# Mutating a nanobody against a cupin domain protein

The target is a cupin domain-containing protein from Pseudomonadota: MIAPIPFDGPLPAPVEFRPPAERILGGDPVQRAWNLHASADGRFNSGIWEGAVGRWRVIFTESEFCHVLSGVIAVTGDDGSEHVFRAGDAFVSPAGFTGIWDVREPARKYYAVYE

The starting nanobody, numbered sequentially along its chain, is: QVQLVESGGGLVQAGGSLRLSCAASGFIYTYLRLYWYRQAPGKEREWVAAIDLDNDNTEYADSVKGRFTISRDNAKNTVYLQMNSLKPEDTAVYYCYVWLIARYWGQGTQVTVSA

Backbone model:
């Protein structure tokens, strides 16, 4: 039976990863993700992300919705504009975005990604 | 690191069968889906089949339902695509694919179905 997938239930083991080393600008940005739903064709993915303090260069090829639950994430575009997101904030990083993510306090967010 | 390597492609007569393999490594198999896609010359990649690596739930594109079967052998870190009743329109490069915060593709394996 197809049913809603609550995010506040027990979580499976996360995938732990880091940005590619050549993109890391500071700190040790260890990330953990729980990809709680993936569509049949793989184009939609949604789940929970956690990130340690660190800075890295990002290149987004997919649009991503983020809802920040805790911590502080600063996002700087290649045009130099900076946006700081905190608990309760939501944003979309559109496909094609390039810039810098700077996790200033250990952060947790919900995400949904579509290509 | 994530690695996906396809094999088992070849030339086959219409009505025949092939079994493709995807050797997959470098990630934790909880709540991940692995996908087969294909790309015919001059066309965009299209989704073919998906399997949940933790519970064997499967889904298929309408064009292959009843003819293709996706399966896994986690002990061998391998996912299979059994392709039966092949048609010339099944001719394509077949790719395995996983999403782990980023898109990971194999190199592809050519399947050619002659009339």
């Amino acid at each position: 039976m197809i049913a809603p997938i609550p995010f506040d239930g027990p979580l499976p083991a996360p995938v732990e990863f880091r940005p590619p080393a050549e993109r890391i600008l500071g700190g040790d940005p260890v990330q953990r993700a729980w990809n709680l739903h993936a569509s049949a064709d793989g184009r939609f993915n949604s789940g929970i992300w956690e990130g340690a303090v660190g800075r890295w260069r990002v290149i987004f090829t997919e649009s991503e919705f983020c809802h920040v639950l805790s911590g502080v994430i600063a996002v700087t575009g290649d045009d130099g504009s900076e946006h700081v997101f905190r608990a309760g904030d939501a944003f979309v990083s559109p496909a094609g975005f390039t810039g810098i993510w700077d996790v200033r306090e250990p952060a947790r967010k919900y995400y949904a990604v579509y290509e | 690191q994530v690695q996906l390597v396809e094999s088992g492609g070849g030339l086959v007569q219409a009505g025949g069968s092939l079994r493709l393999s995807c050797a997959a490594s470098g990630f934790i198999y909880t709540y991940l889906r692995l996908y087969w896609y294909r790309q015919a010359p001059g066309k965009e990649r299209e989704w073919v089949a998906a399997i949940d690596l933790d519970n064997d739930n499967t889904e298929y594109a309408d064009s292959v339902k009843g003819r293709f079967t996706i399966s896994r052998d986690n002990a061998k870190n391998t996912v299979y695509l059994q392709m039966n009743s092949l048609k010339p329109e099944d001719t394509a490069v077949y790719y395995c694919y996983v999403w782990l915060i980023a898109r990971y593709w194999g190199q592809g394996t050519q399947v050619t179905v002659s009339a």

Every structure and binding outcome described here is computed rather than measured.

## Ala50→Leu/Ile101→Leu/Arg103→Gly

When Ala50→Leu/Ile101→Leu/Arg103→Gly is introduced, the predicted complex is far weaker. In the parent, CDR2's Ala50 grazes target Ala40, while in CDR3, Ile101 rests on target Phe17, Ala33 and Tyr111 and Arg103 forms a salt bridge with target Glu115. Glycine cannot make that bridge, but the candidate has no reliable pose, and the blame cannot be divided.

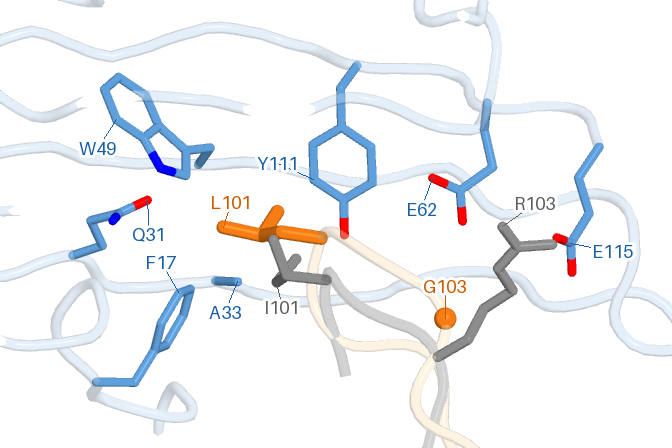
Ile101→Leu and Arg103→Gly near target Phe17, Tyr111 and Glu115, with old side chains gray, new ones orange and target residues blue. Dashes in these pictures mark polar contacts in a single prediction; the discussion ignores those that don't recur across predictions.

## Trp99→Phe

Our model estimates that Trp99→Phe diminishes binding. This CDR3 tryptophan lies against target Asn35, Asn45, Tyr111 and Val113 and hydrogen-bonds to target Glu62. Phenylalanine, smaller and lacking a ring NH, loses Tyr111 and Glu62. In this parent, new hydrogen bonds from binder Tyr97 and Arg103 to the target backbone apparently fail to compensate.

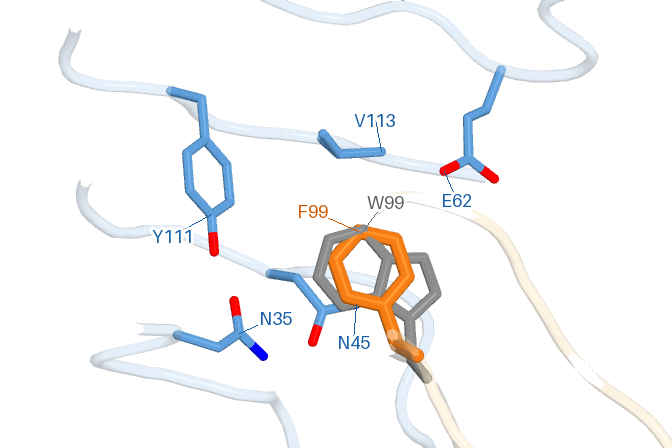
Trp99→Phe among target Asn35, Asn45, Glu62, Tyr111 and Val113.

## Glu59→Leu

Placed in the parent, Glu59→Leu leaves predicted binding about where it was. Either side chain at this CDR2 position touches target Ala40, suggesting that the charge matters little. The starting design remains the parent.

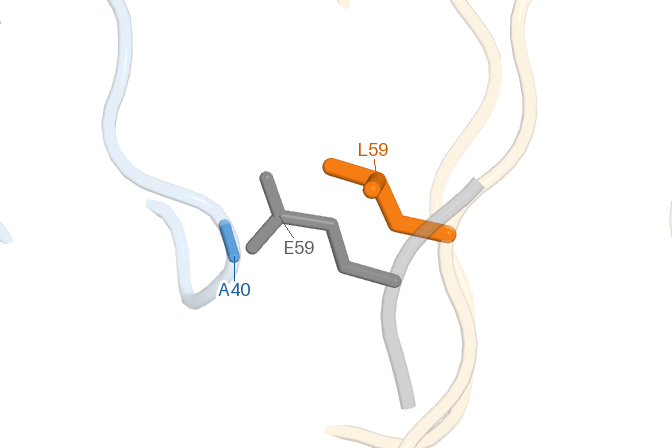
Glu59→Leu beside target Ala40.

## Arg33→Lys/Trp99→Phe

The computed verdict on Arg33→Lys/Trp99→Phe is reduced binding. CDR1's Arg33 hydrogen-bonds to the backbone of target Ala38 and Ser39, whereas lysine reaches only Ala38. Phe99 gives up the same contacts as before and was unfavorable alone, so lysine's share is unclear.

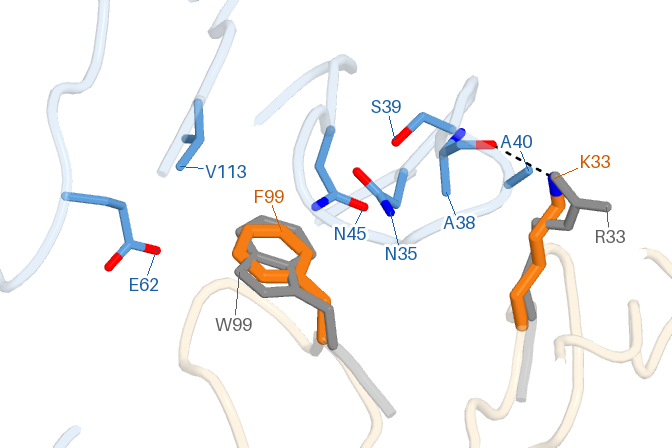
Arg33→Lys and Trp99→Phe with target Ala38, Ser39, Asn45 and Glu62.

## Tyr31→Asp

With Tyr31→Asp, the modelled complex is weaker. Old and new residues at this CDR1 position both sit against target Pro12, so the contacts don't explain the drop. A negative charge may be unwelcome beside the nonpolar proline.

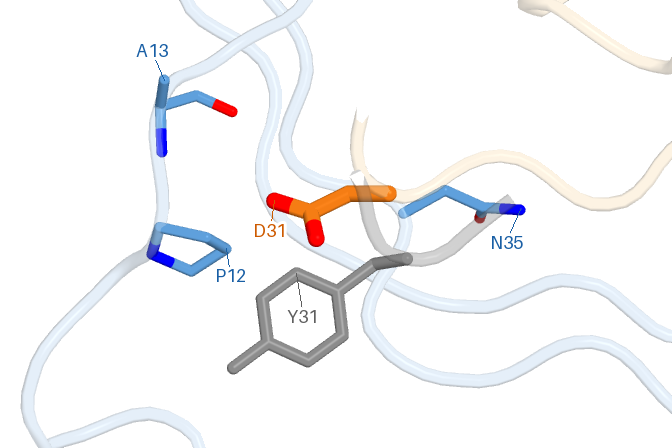
Tyr31→Asp near target Pro12, Ala13 and Asn35.

## Tyr31→Asn

Our model estimates that Tyr31→Asn makes little difference to binding, and the parent stays. Asparagine also touches target Pro12. Since it is essentially a neutral counterpart of aspartate, the earlier penalty probably came from charge rather than from losing the ring.

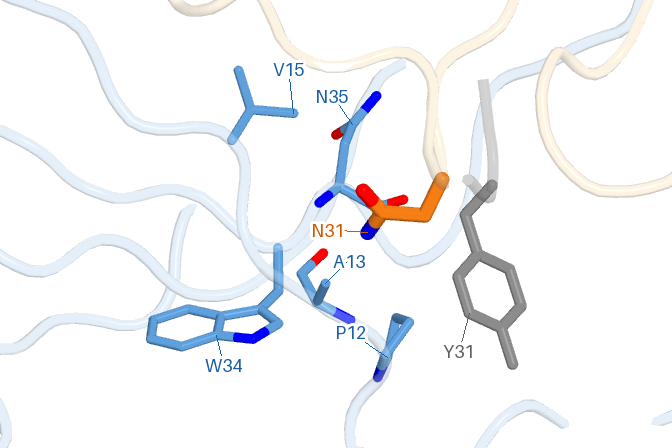
Tyr31→Asn near target Pro12, Ala13 and Val15.

## Trp99→Met

In the parent, Trp99→Met shifts predicted binding sharply for the worse, and the model finds no dependable pose. Methionine is hydrophobic but flexible, and may be a poor substitute for a flat ring against target Asn35, Asn45 and Val113.

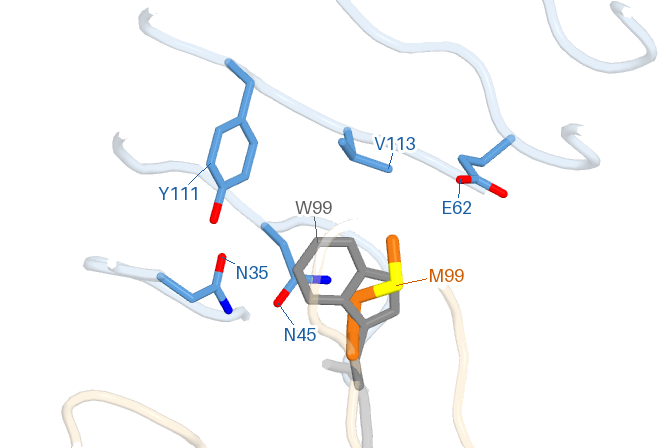
Trp99→Met with target Asn35, Asn45, Tyr111 and Val113.

## Ile101→Tyr

The predicted verdict on Ile101→Tyr is improved binding. Tyrosine keeps isoleucine's contacts with target Phe17 and Tyr111, trades Ala33 for Trp49, and hydrogen-bonds to target Glu64 and Lys109. An aromatic ring with a polar tip seems well matched to this patch of aromatic and charged strand residues. This candidate becomes the parent.

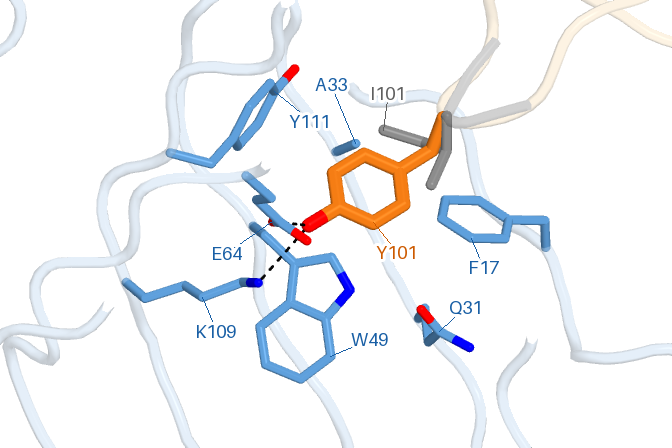
Ile101→Tyr among target Phe17, Trp49, Glu64, Lys109 and Tyr111.

## Ile28→Pro/Trp99→Phe/Ala102→Leu

When Ile28→Pro/Trp99→Phe/Ala102→Leu is introduced, the predicted complex is tighter. Ile28 in CDR1 and Ala102 in CDR3 had no persistent contacts. Now Pro28 meets target Ala13 and Val15, Leu102 covers target Phe17, and binder Arg103 gains a salt bridge to target Glu62.

Phe99 again lacks tryptophan's contacts with target Tyr111 and Glu62. The added nonpolar packing may outweigh that, though no mutation can be credited individually. All three carry forward.

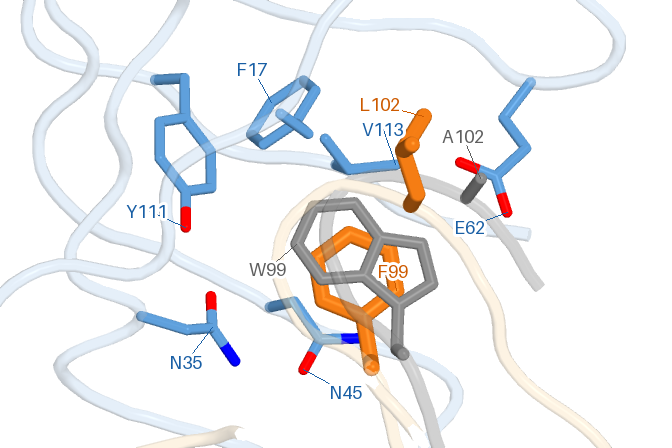
Trp99→Phe and Ala102→Leu with target Phe17, Asn45, Glu62 and Val113.

## Asp52→Gly/Phe99→Trp

Our model estimates that Asp52→Gly/Phe99→Trp leaves binding essentially unchanged. CDR2 position 52 makes no lasting contact either way. Tryptophan recovers target Tyr111 and Glu62, while CDR1 loses some packing, including Thr30 against target Pro12. Either aromatic appears workable at 99 in this setting, and the parent keeps Phe99.

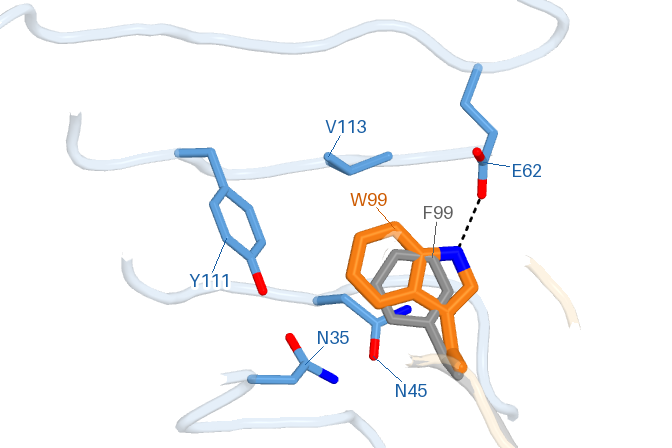
Phe99→Trp among target Asn35, Asn45, Glu62, Tyr111 and Val113.

## Asp56→Gly

Placed in the parent, Asp56→Gly barely moves predicted binding and is not kept. Neither residue at this CDR2 position engages the target, which likely explains the indifference.

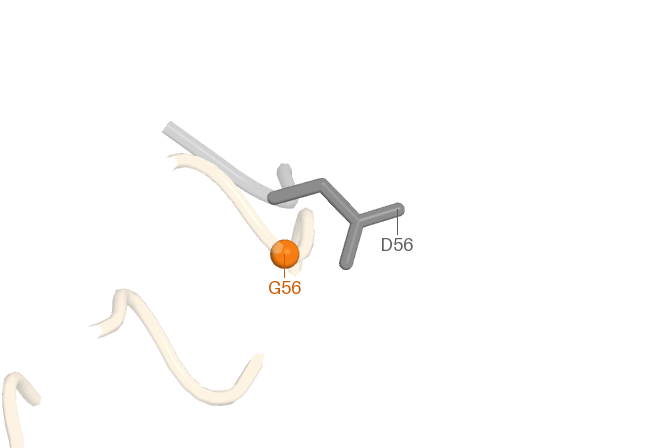
Asp56→Gly, with no target residue close enough to draw.

## Tyr31→Gln/Glu59→Met

The modelled verdict on Tyr31→Gln/Glu59→Met is roughly unchanged binding, so the parent stands. Gln31 keeps target Pro12 but drops the contact Tyr31 now makes with target Leu36. Met59 takes over glutamate's contact with target Ala40. Both positions again seem tolerant of neutral replacements.

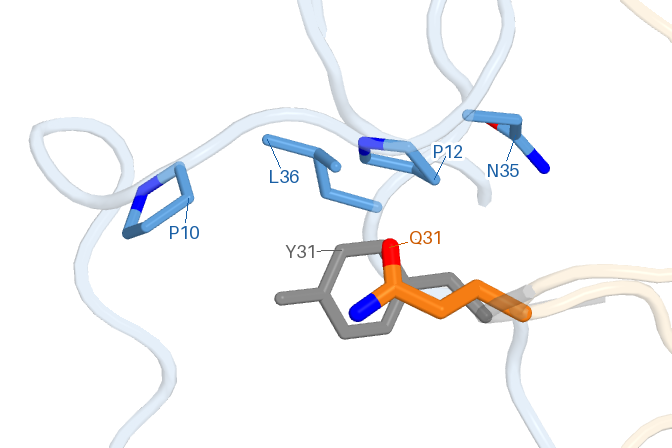
Tyr31→Gln near target Pro12 and Leu36.

## Pro28→Asn/Tyr35→His/Phe99→Val

With Pro28→Asn/Tyr35→His/Phe99→Val, the predicted complex is much weaker. Asn28 loses target Val15, and the small Val99 loses target Val113. CDR1's Tyr35 lay along the target's Ser39–Gly42 loop and hydrogen-bonded to the Ser39 backbone, but the shorter histidine touches only Asp41.

Binder Arg33 and Trp47 also lose their hydrogen bonds to the backbone there. The hold on this loop seems to unravel, though no single mutation can be blamed.

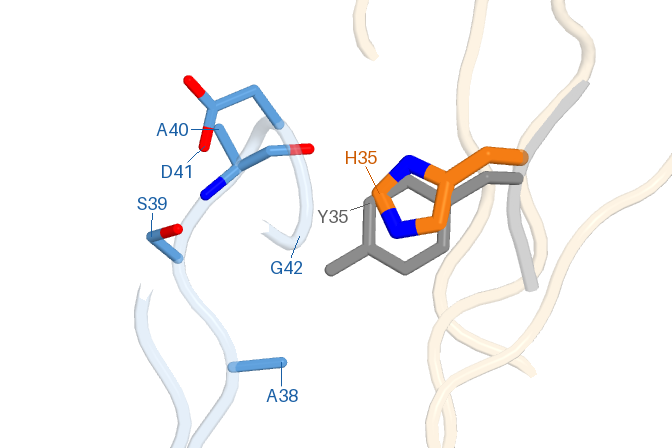
Tyr35→His beside target Ser39, Ala40, Asp41 and Gly42.

## Arg33→Tyr

Our model estimates that Arg33→Tyr weakens binding. Tyrosine still leans on target Ala38 but makes no hydrogen bonds to the Ala38 and Ser39 backbone. Arginine's long reach and branched set of donors probably serve this stretch in a way that packing alone cannot.

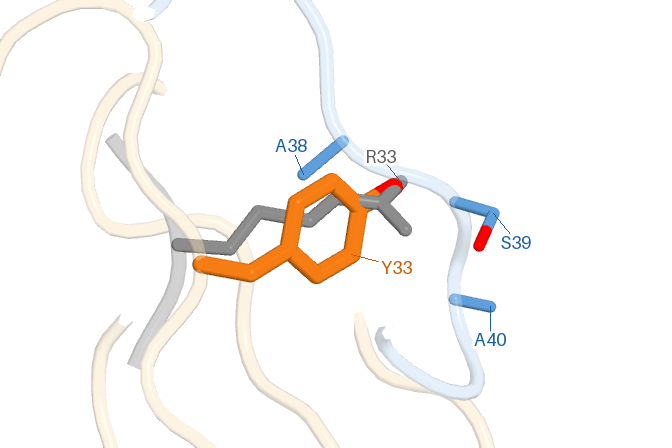
Arg33→Tyr beside target Ala38, Ser39 and Ala40.

## Arg33→Asn/Tyr101→Glu

In the parent, Arg33→Asn/Tyr101→Glu shifts predicted binding strongly for the worse. The short Asn33 only brushes target Ala38 and loses the backbone hydrogen bonds. Glu101 retains just target Phe17, giving up the rest of tyrosine's packing and its bonds to target Glu64 and Lys109. Either loss could contribute.

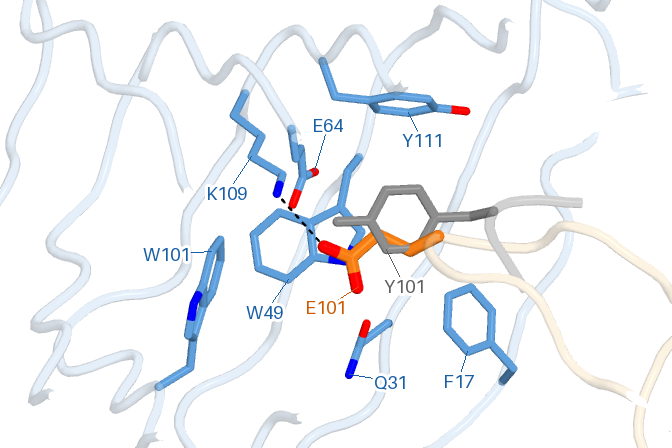
Tyr101→Glu with target Phe17, Trp49, Glu64, Lys109 and Tyr111.

## Tyr101→Asp

The computed verdict on Tyr101→Asp is greatly reduced binding. Like glutamate, aspartate holds on to target Phe17 alone, and neighboring binder Leu102 slips off that ring. With no accompanying mutation, the cost traces to position 101. A short acid presumably cannot fill this aromatic patch or reach target Lys109, and target Glu64 may repel it.

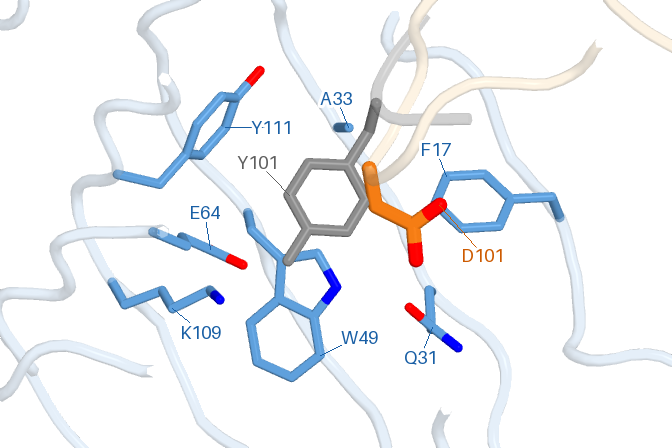
Tyr101→Asp with target Phe17, Trp49, Glu64, Lys109 and Tyr111.

## Thr30→Ser/Leu34→Met

When Thr30→Ser/Leu34→Met is introduced, the predicted complex is tighter. Ser30 gives up threonine's contact with target Pro12, and position 34 has no stable target contact before or after, so direct contacts don't explain the gain. CDR1 may settle differently, as Tyr31 now hydrogen-bonds to the backbone of target Ala13 and Arg33 presses against target Ser39. The pair is carried forward.

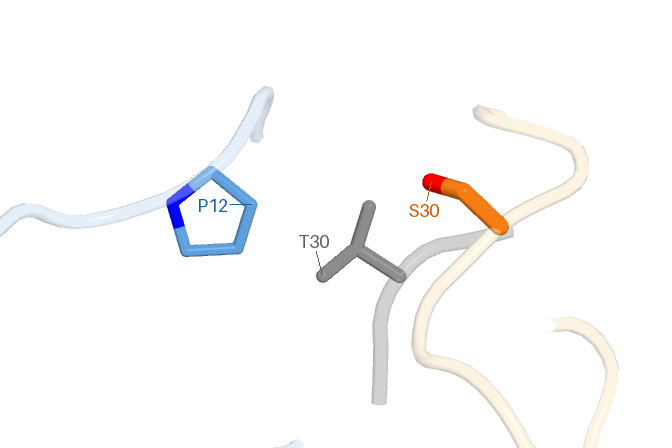
Thr30→Ser near target Pro12.

## Tyr35→Asn/Leu100→Phe/Tyr104→His

Our model estimates that Tyr35→Asn/Leu100→Phe/Tyr104→His greatly diminishes binding. In CDR3, Phe100 adds target Phe17 to leucine's contact with Val15, while His104 loses a glancing contact with Phe17. Asn35 no longer engages the target's Ser39–Gly42 loop, and binder Arg33 shifts its backbone hydrogen bond from target Ala38 to Ala40. Losing Tyr35 is a plausible cause, but it was never changed alone.

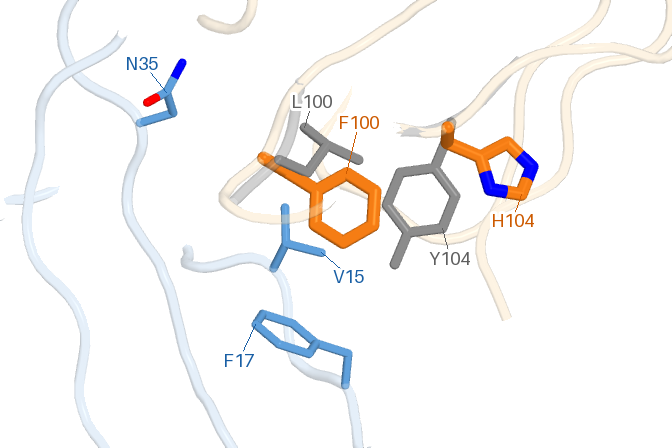
Leu100→Phe and Tyr104→His with target Val15, Phe17 and Asn35.

## What this target wants from a binder

The best design carries Ile28→Pro/Thr30→Ser/Leu34→Met/Trp99→Phe/Ile101→Tyr/Ala102→Leu. It has a confidently modelled interface and is predicted to bind far better than the start.

Its sequence is: QVQLVESGGGLVQAGGSLRLSCAASGFPYSYLRMYWYRQAPGKEREWVAAIDLDNDNTEYADSVKGRFTISRDNAKNTVYLQMNSLKPEDTAVYYCYVFLYLRYWGQGTQVTVSA

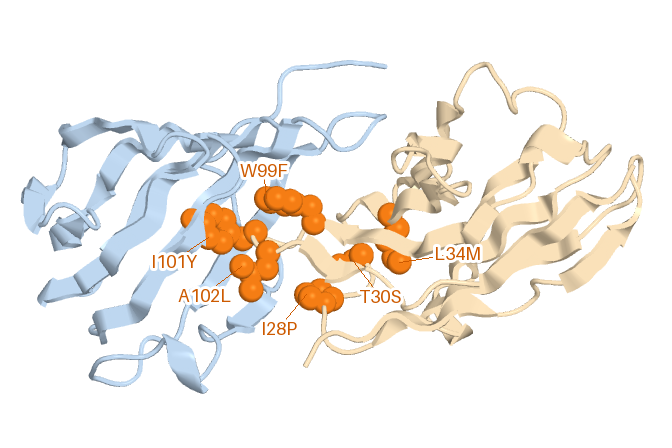
The final complex, with the target pale blue, the binder pale orange and side chains that differ from the start as orange spheres.

On the target's strands, the predictions favor aromatic side chains from CDR3. Tyrosine at binder position 101 packs among target Phe17, Trp49 and Tyr111 and hydrogen-bonds to Glu64 and Lys109. Position 99 suits phenylalanine or tryptophan, with tryptophan ahead in the starting design. Around them, binder Leu100 and Leu102 cover target Val15 and Phe17, and Arg103 pairs with target Glu62 and Glu115.

Along the target's Ala38–Gly42 stretch, the predictions favor long or large side chains that hydrogen-bond to the backbone. Binder Arg33 and Tyr35 do this alongside framework Tyr37 and Trp47, neither of which was varied. Near target Pro12–Pro14, the best design uses Pro28 and Tyr31, although 31 also accepted neutral amides. Binder positions 52, 56 and 59 appear forgiving.

The predictions argue against acids at binder positions 101 and 31, nonaromatic residues at 99, and replacing Arg33. Shortening Tyr35 also looks risky, though that evidence comes only from combined mutations.